Engineer: The target is NusG, a transcription termination/antitermination protein from Thiohalocapsa: MSERLRWHVVRTKPRQETIALTNLQRQGYETFLPQYRTTIGKRRKPATVPLFPGYIFVGIQPAQQAYDPIRSTFGTLGLVRFGDRIPALPQHIIDTLRERERRILHPQATHFAPGDTVLIVDGPFAGLNGIFQVASGSERVRILLDLLGRTVTATVDKANIAPRP

The starting nanobody is: QVQLVESGGGLVQAGGTLKLSCAASGSVSIIESMAWYRQAPGKQRELVASITYDDTTFYADSVKGRFTISKDNAENTLYLRMNSLKPEDTAVYYCKALVRRPGDEYVYWGQGTQVTVSS

In silico complex, binder last:
């Protein structure tokens, strides 16, 4: 059985973003705390800090999970509301933040990370964009393509794809 | 459409070891994370361990040091190695996957595999 995940913003107590994230994870919520690398303190030490201090994102399965426990979770101040409504974030915002964080935190780990947009530069799919899924050995990669409104998985030579910004 | 199929459950004596597997198949987009949950009779389902695409792991306190989560990205397979099993670990173990699609994110659950630890 599957359920579309709904994303919401949770306010946290100051500097308790990680505590709130861990406590929500323990209860089975999907969680996301976007971070970036910087330097802090007088000695300018490297650090990974929240992109949005005092906020985390929570993914909720509304048919299986209640919203109420989030407010009583240690480290949280509650869900962000507009009046009586708890707005859901568009998924593309979460996707964008995940991809930007992935590139910031792991800039050199591989040529491609899952979710990267790639251009196919040779072969029968040349000229199409795809989404990188996983390396399949040293010379081949698995990518997702959108062909005539259908998502298909293709395995292509690594040499036949290029990054797209 | 993603299917998750768990295997590797069974009956084992306390102190024993089991290795659970969860194979993901079907029209798989991008798996953002996978996890093992468990549910004992009369109790709520609880998180056991999770792993993200970049190999970041999380473990429930009750299983830290005894259980190890891992994955094989080429085969879209999640593993849970359970050492030093206790009767309290008796439960149905469920595989969960967070799958990213263009514009959407979906949670998928397996059907579960029974683990029974005898004293």
């Amino acid at each position: 059985m599957s359920e579309r995940l709904r994303w919401h913003v949770v306010r946290t107590k100051p500097r308790q973003e990680t505590i709130a994230l861990t406590n929500l994870q323990r209860q089975g919520y999907e969680t996301f705390l976007p971070q970036y690398r910087t330097t802090i303190g007088k000695r300018r030490k490297p650090a990974t800090v929240p992109l949005f201090p005092g906020y985390i994102f929570v993914g909720i399965q509304p048919a299986q999970q209640a919203y109420d426990p989030i407010r009583s979770t240690f480290g949280t101040l509650g869900l962000v509301r507009f009046g009586d409504r708890i707005p859901a974030l568009p998924q593309h915002i979460i996707d964008t933040l995940r991809e930007r964080e992935r590139r910031i935190l792991h800039p050199q780990a591989t040529h491609f990370a899952p979710g990267d947009t790639v251009l196919i530069v040779d072969g029968p799919f040349a000229g199409l964009n795809g989404i990188f899924q996983v390396a399949s050995g040293s010379e081949r990669v698995r990518i997702l393509l959108d062909l005539l409104g259908r998502t298909v998985t293709a395995t292509v030579d690594k040499a036949n794809i290029a990054p797209r910004p | 459409q993603v299917q998750l199929v768990e295997s590797g459950g069974g009956l084992v004596q306390a102190g024993g070891t089991l290795k659970l597997s969860c194979a993901a198949s079907g029209s798989v987009s991008i798996i953002e994370s996978m996890a093992w949950y468990r549910q004992a009779p009369g109790k709520q389902r609880e998180l056991v361990a999770s792993i993200t695409y970049d190999d970041t792991t999380f473990y429930a306190d009750s299983v830290k040091g005894r259980f190890t989560i891992s994955k094989d990205n080429a085969e879209n397979t999640l593993y849970l190695r359970m050492n030093s099993l206790k009767p309290e670990d008796t439960a149905v173990y469920y595989c969960k996957a967070l799958v990213r699609r263009p514009g959407d994110e979906y949670v998928y659950w397996g059907q579960g595999t029974q683990v029974t630890v005898s004293s």

How does it sit?

Analyst: Every structure here, and every gain, loss or tie, is computed rather than measured. Residues are numbered sequentially along each chain, without an antibody scheme. The binder's CDR3 and adjoining Trp109 run along the target's N-terminal strand, pairing backbones with Met1, Glu3 and Leu5. CDR1 and CDR2 reach the target's helical Arg98 and Arg102, while framework residues lie against its Gln25 and Gly28.

Engineer: The binder's CDR3 Arg100 sits near the like-charged target Arg102. If the R100T mutant were made, would it lose grip?

Analyst: No, its predicted grip stays about the same. Thr100 only grazes the target's Asp95. Removing the charge brings no clear benefit, so the repulsion probably costs little. The starting design remains the running best.

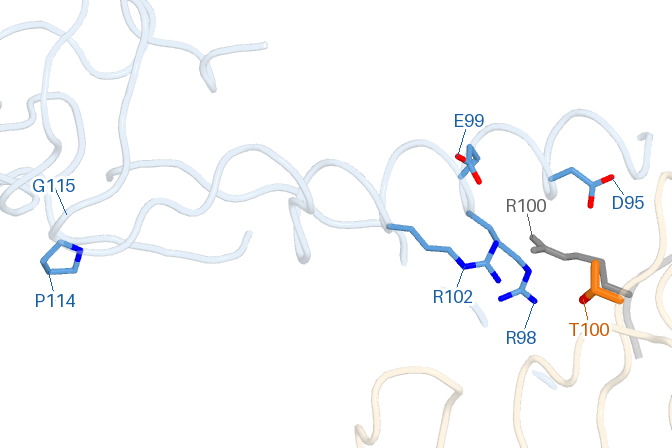
R100T near target Asp95, Arg98 and Arg102, with the old side chain gray, the new one orange and target residues blue. Throughout, dashed lines are the polar contacts of just the one model drawn; the description keeps to bonds found in a majority of the models.

Engineer: Glu105 in CDR3 pairs backbones with the target's Leu5, hydrogen-bonds to its Trp7 and Gln91, and forms a salt bridge with its Arg98. Does E105W weaken binding?

Analyst: Yes, it is predicted to, and the mutant has no reliable docked position. Tryptophan is bulky and lacks the carboxylate, so it probably cannot serve those polar partners. Glutamate stays.

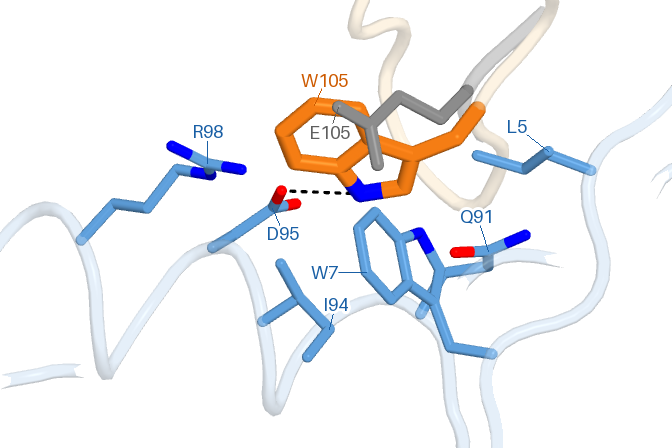
E105W beside target Leu5, Trp7, Gln91 and Arg98.

Engineer: The binder's Leu98, also in CDR3, rests against the target's Leu5 and Glu30. Assume L98D were introduced. Is binding predicted to drop?

Analyst: Yes, it is predicted to drop sharply, and the binder's placement becomes uncertain. Aspartate would put a negative charge beside the target's Glu30 and offer little to cover Leu5, a likely double penalty. Leucine stays.

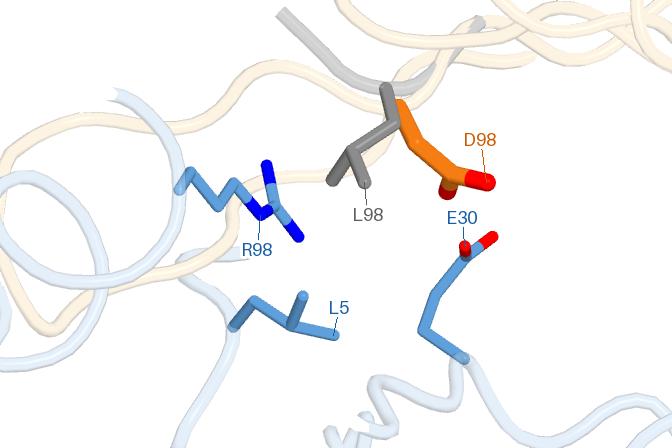
L98D laid onto the earlier design's pose, with target Leu5, Glu30 and Arg98.

Engineer: Ser33 in CDR1 just brushes the target's Glu30. If the S33T mutant were made, would it lose grip?

Analyst: No, the computed grip is about level. Thr33 makes no lasting contact, so its extra methyl group seems to find nothing useful. The running best is unchanged.

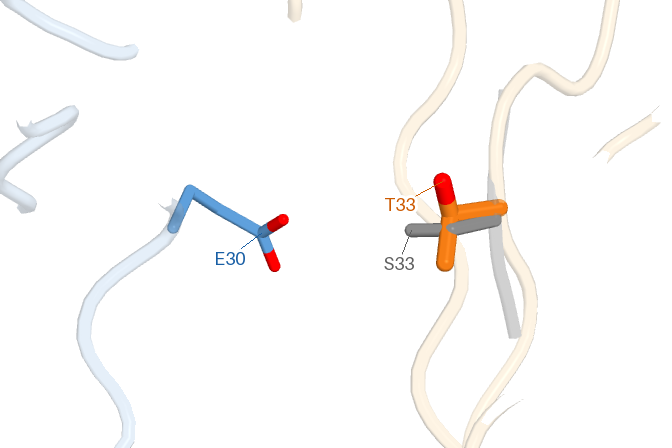
S33T near target Glu30.

Engineer: Val107 in CDR3 pairs backbones with the target's Glu3 and nestles against its Leu5 and Gln61. Does V107H weaken binding?

Analyst: Yes, predicted binding is far weaker, with no dependable pose. Valine is compact and favors strand conformations, whereas a larger, polar ring may crowd this spot and disturb the pairing. Valine stays.

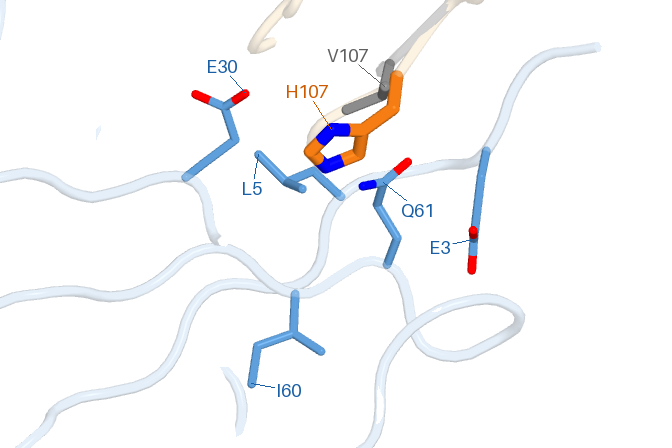
V107H laid onto the earlier design's pose, with target Glu3, Leu5 and Gln61.

Engineer: Asp54 in CDR2 makes only glancing contact with the target's His106. Assume D54Y were introduced. Is binding predicted to drop?

Analyst: No, it is predicted to rise. Tyr54 lies against the target's Arg102, His106 and Ala109, while the binder's Tyr53 gives up its packing against Arg102. The binder's Leu47 also gains a backbone hydrogen bond with target Arg26. The broad ring probably covers a surface that aspartate hardly reaches. This mutant becomes the running best.

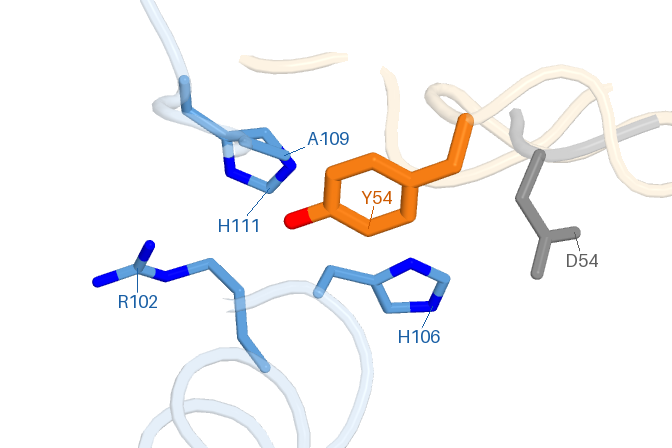
D54Y beside target Arg102, His106 and Ala109.

Engineer: Take that Tyr54, resting on the target's Arg102, His106 and Ala109. If the Y54S mutant were made, would it lose grip?

Analyst: Yes, its modelled grip loosens. Ser54 holds no steady contact and the pose shifts, costing the binder's Tyr37, Leu47 and Trp109 hydrogen bonds to the target. Both short side chains fare worse than tyrosine, suggesting that the ring's reach matters more than simply removing a charge. Tyr54 stays.

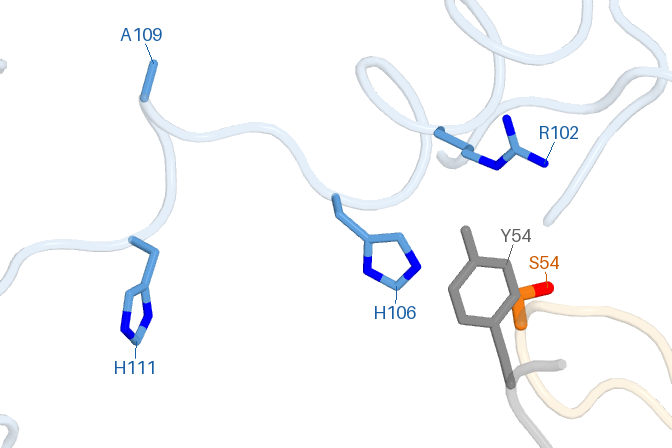
Y54S near target Arg102, His106 and Ala109.

Engineer: In the running best, the binder's Leu98 leans on the target's Glu30. Does L98R weaken binding?

Analyst: No, predicted binding looks unaffected. The new arginine contacts the target's Leu5 and forms a salt bridge with its Glu30, but also approaches the target's own Arg98. Attraction and repulsion may cancel. The position appears to accept a long, positive side chain much better than a short, negative one. Leucine is kept.

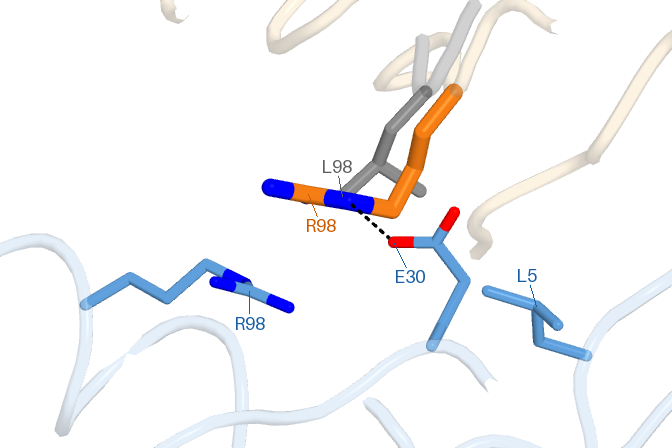
L98R among target Leu5, Glu30 and Arg98.

Engineer: The binder's Tyr106 lies along the target's Glu3 and Arg4. Its neighbor Val107 pairs with that Glu3 and touches the target's Leu5, Glu30 and Gln61. Assume Y106W and V107Y were introduced together. Is binding predicted to drop?

Analyst: Yes, it is predicted to fall steeply, and no trustworthy pose emerges. Crowding at 107 would fit the histidine result, but the two mutations cannot be separated here. Neither is kept.

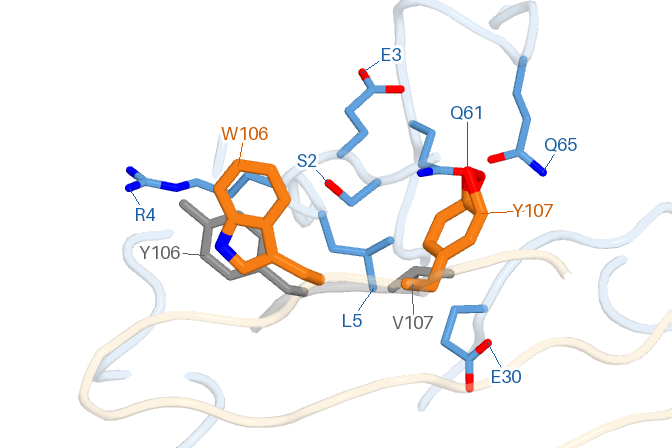
Y106W and V107Y along target Glu3, Arg4, Leu5 and Gln61.

Engineer: Glu32 in CDR1 now only skims the target's Arg98, and the binder's Leu98 still meets target Glu30. If a mutant with E32S and L98M were made, would it lose grip?

Analyst: Yes, its predicted grip loosens greatly, leaving the docking uncertain. Those modest contacts do not explain so large a loss, and neither mutation appears alone, so the cause stays open. The running best stands.

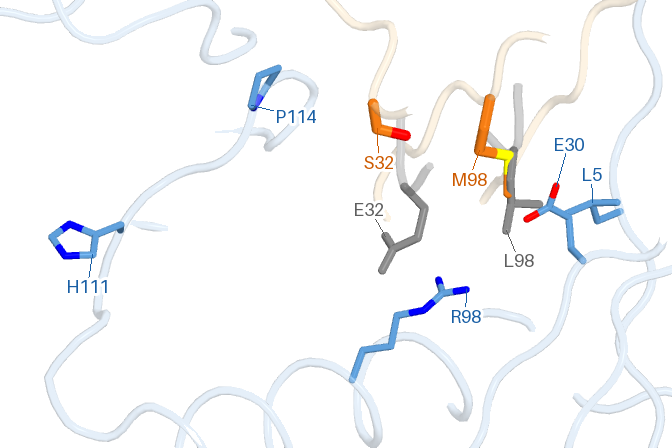
E32S and L98M near target Leu5, Glu30 and Arg98.

Engineer: Staying with the binder's Glu32 and its light touch on target Arg98, does E32V weaken binding?

Analyst: Yes, in the prediction it does. Val32 likewise just grazes that arginine, and the binder's Trp109 loses its hydrogen bond to target Gln61. A short, branched side chain may offer arginine too little, though the local contacts hardly explain the loss. The mutation is dropped.

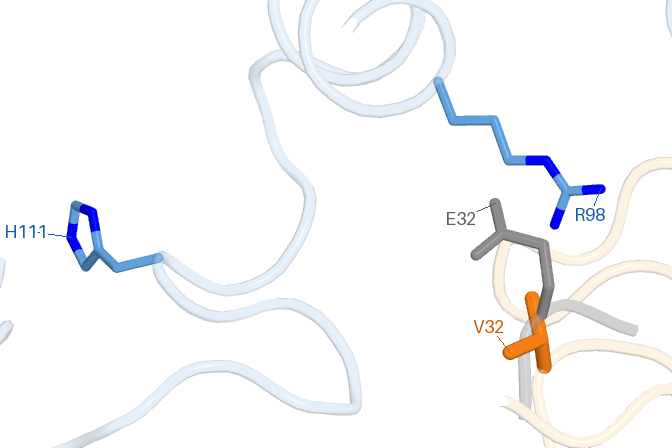
E32V near target Arg98 and His111.

Engineer: Tyr108 in CDR3 sits against the target's Ser2. Assume Y108S were introduced. Is binding predicted to drop?

Analyst: No, it is predicted to stay about level. Ser108 lightly touches the target's Met1 and Ser2, and the binder's Tyr106 trades its contacts with target Glu3 and Arg4 for Ser2. The ring at 108 seems dispensable, perhaps because Tyr106 compensates. The running best keeps tyrosine.

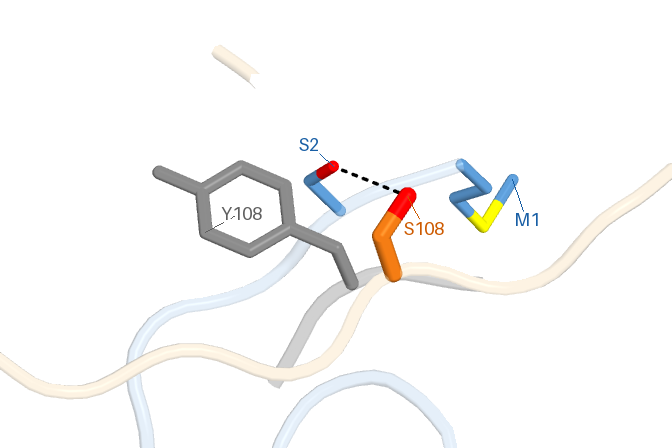
Y108S beside target Met1 and Ser2.

Engineer: The binder's Glu105 still bonds with the target's Leu5 backbone, Trp7, Gln91 and Arg98, and lies near the like-charged target Asp95. If the E105D mutant were made, would it lose grip?

Analyst: No, its predicted grip tightens. Asp105 preserves the hydrogen bonds and salt bridge, remains near Asp95, and nestles against Leu5 in place of Trp7. The binder's Arg100 also comes against target Arg98, despite their matching charges. With such similar contacts the reason is unclear, but a shorter side chain may hold the same bonds with less flexibility to lose. This is the new running best.

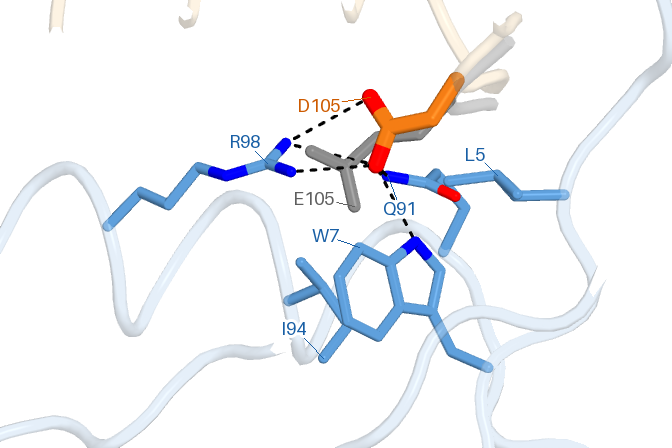
E105D among target Leu5, Trp7, Gln91 and Arg98.

Engineer: In this design, the binder's Glu32 has a salt bridge with target Arg98, and its CDR2 Tyr53 brushes the target's Pro114, Phe132, Val134 and Ala135. Does combining E32Y and Y53R weaken binding?

Analyst: No, it is predicted to strengthen it. Tyr32 lies against Arg98 without the salt bridge, and Arg53 skims the target's Ala109 and His111. The binder's Ser33 gains a hydrogen bond to target Glu30, its Tyr37 switches backbone partner from target Gln25 to Gly28, and its Phe58 meets target Arg26. Its Leu47 lets go of target Gln25 and Arg26. An aromatic ring can pair well with arginine, but the gain could come from either mutation or from this resettling. Both enter the running best.

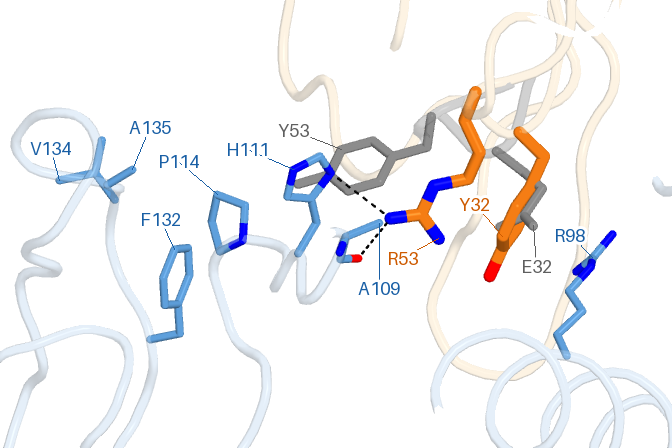
E32Y and Y53R near target Arg98, Ala109, His111 and Pro114.

Engineer: The binder's Asp105 holds the target's Leu5 backbone, Trp7, Gln91 and Arg98. Assume D105R were introduced. Is binding predicted to drop?

Analyst: Yes, it is predicted to drop heavily, and the binder finds no convincing placement. A long, positive side chain would face the target's Arg98 and lack the oxygens that accept hydrogen bonds. As with tryptophan, losing the carboxylate and adding bulk is the likely problem. Aspartate stays.

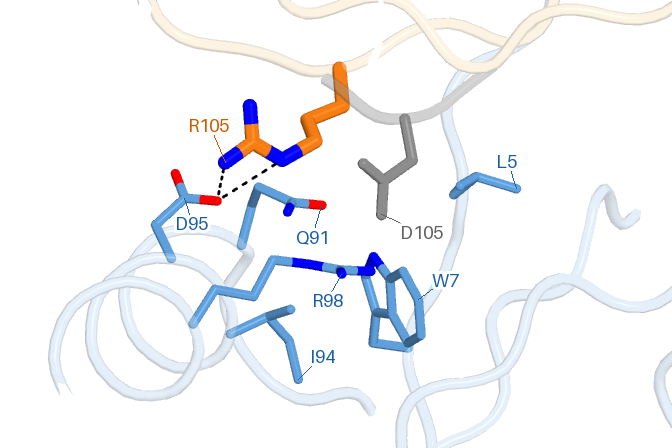
D105R beside target Trp7, Gln91, Asp95 and Arg98.

Engineer: Which design is best overall?

Analyst: The one carrying E32Y, Y53R, D54Y and E105D. It is predicted to bind far better than the start, with a confidently modelled interface. Its sequence is: QVQLVESGGGLVQAGGTLKLSCAASGSVSIIYSMAWYRQAPGKQRELVASITRYDTTFYADSVKGRFTISKDNAENTLYLRMNSLKPEDTAVYYCKALVRRPGDDYVYWGQGTQVTVSS

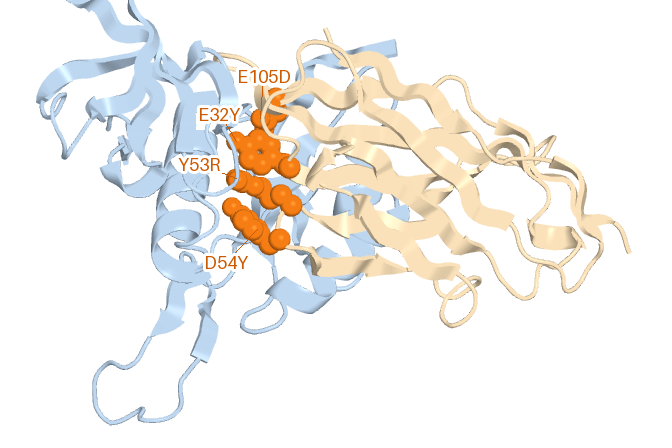
The final complex, with the target pale blue, the binder pale orange and side chains that differ from the start as orange spheres.

Engineer: What does this target want from a binder?

Analyst: The predictions favor a CDR3 that pairs with the target's N-terminal strand. That includes an acid at binder position 105, preferably aspartate, facing the target's Trp7, Gln91 and Arg98, and a compact valine at 107. Binder position 98 suits leucine or arginine beside target Glu30, which also forms a salt bridge with the binder's Lys96.

In CDR2, they favor a broad tyrosine at 54 over the target's His106 and Ala109. Binder Tyr32 and Arg53 are supported only as a pair, while the substitutions at binder positions 33, 100 and 108 make little difference. On the binder, the predictions argue against bulk or positive charge at 105, rings at 107, aspartate at 98, valine at 32 and short side chains at 54.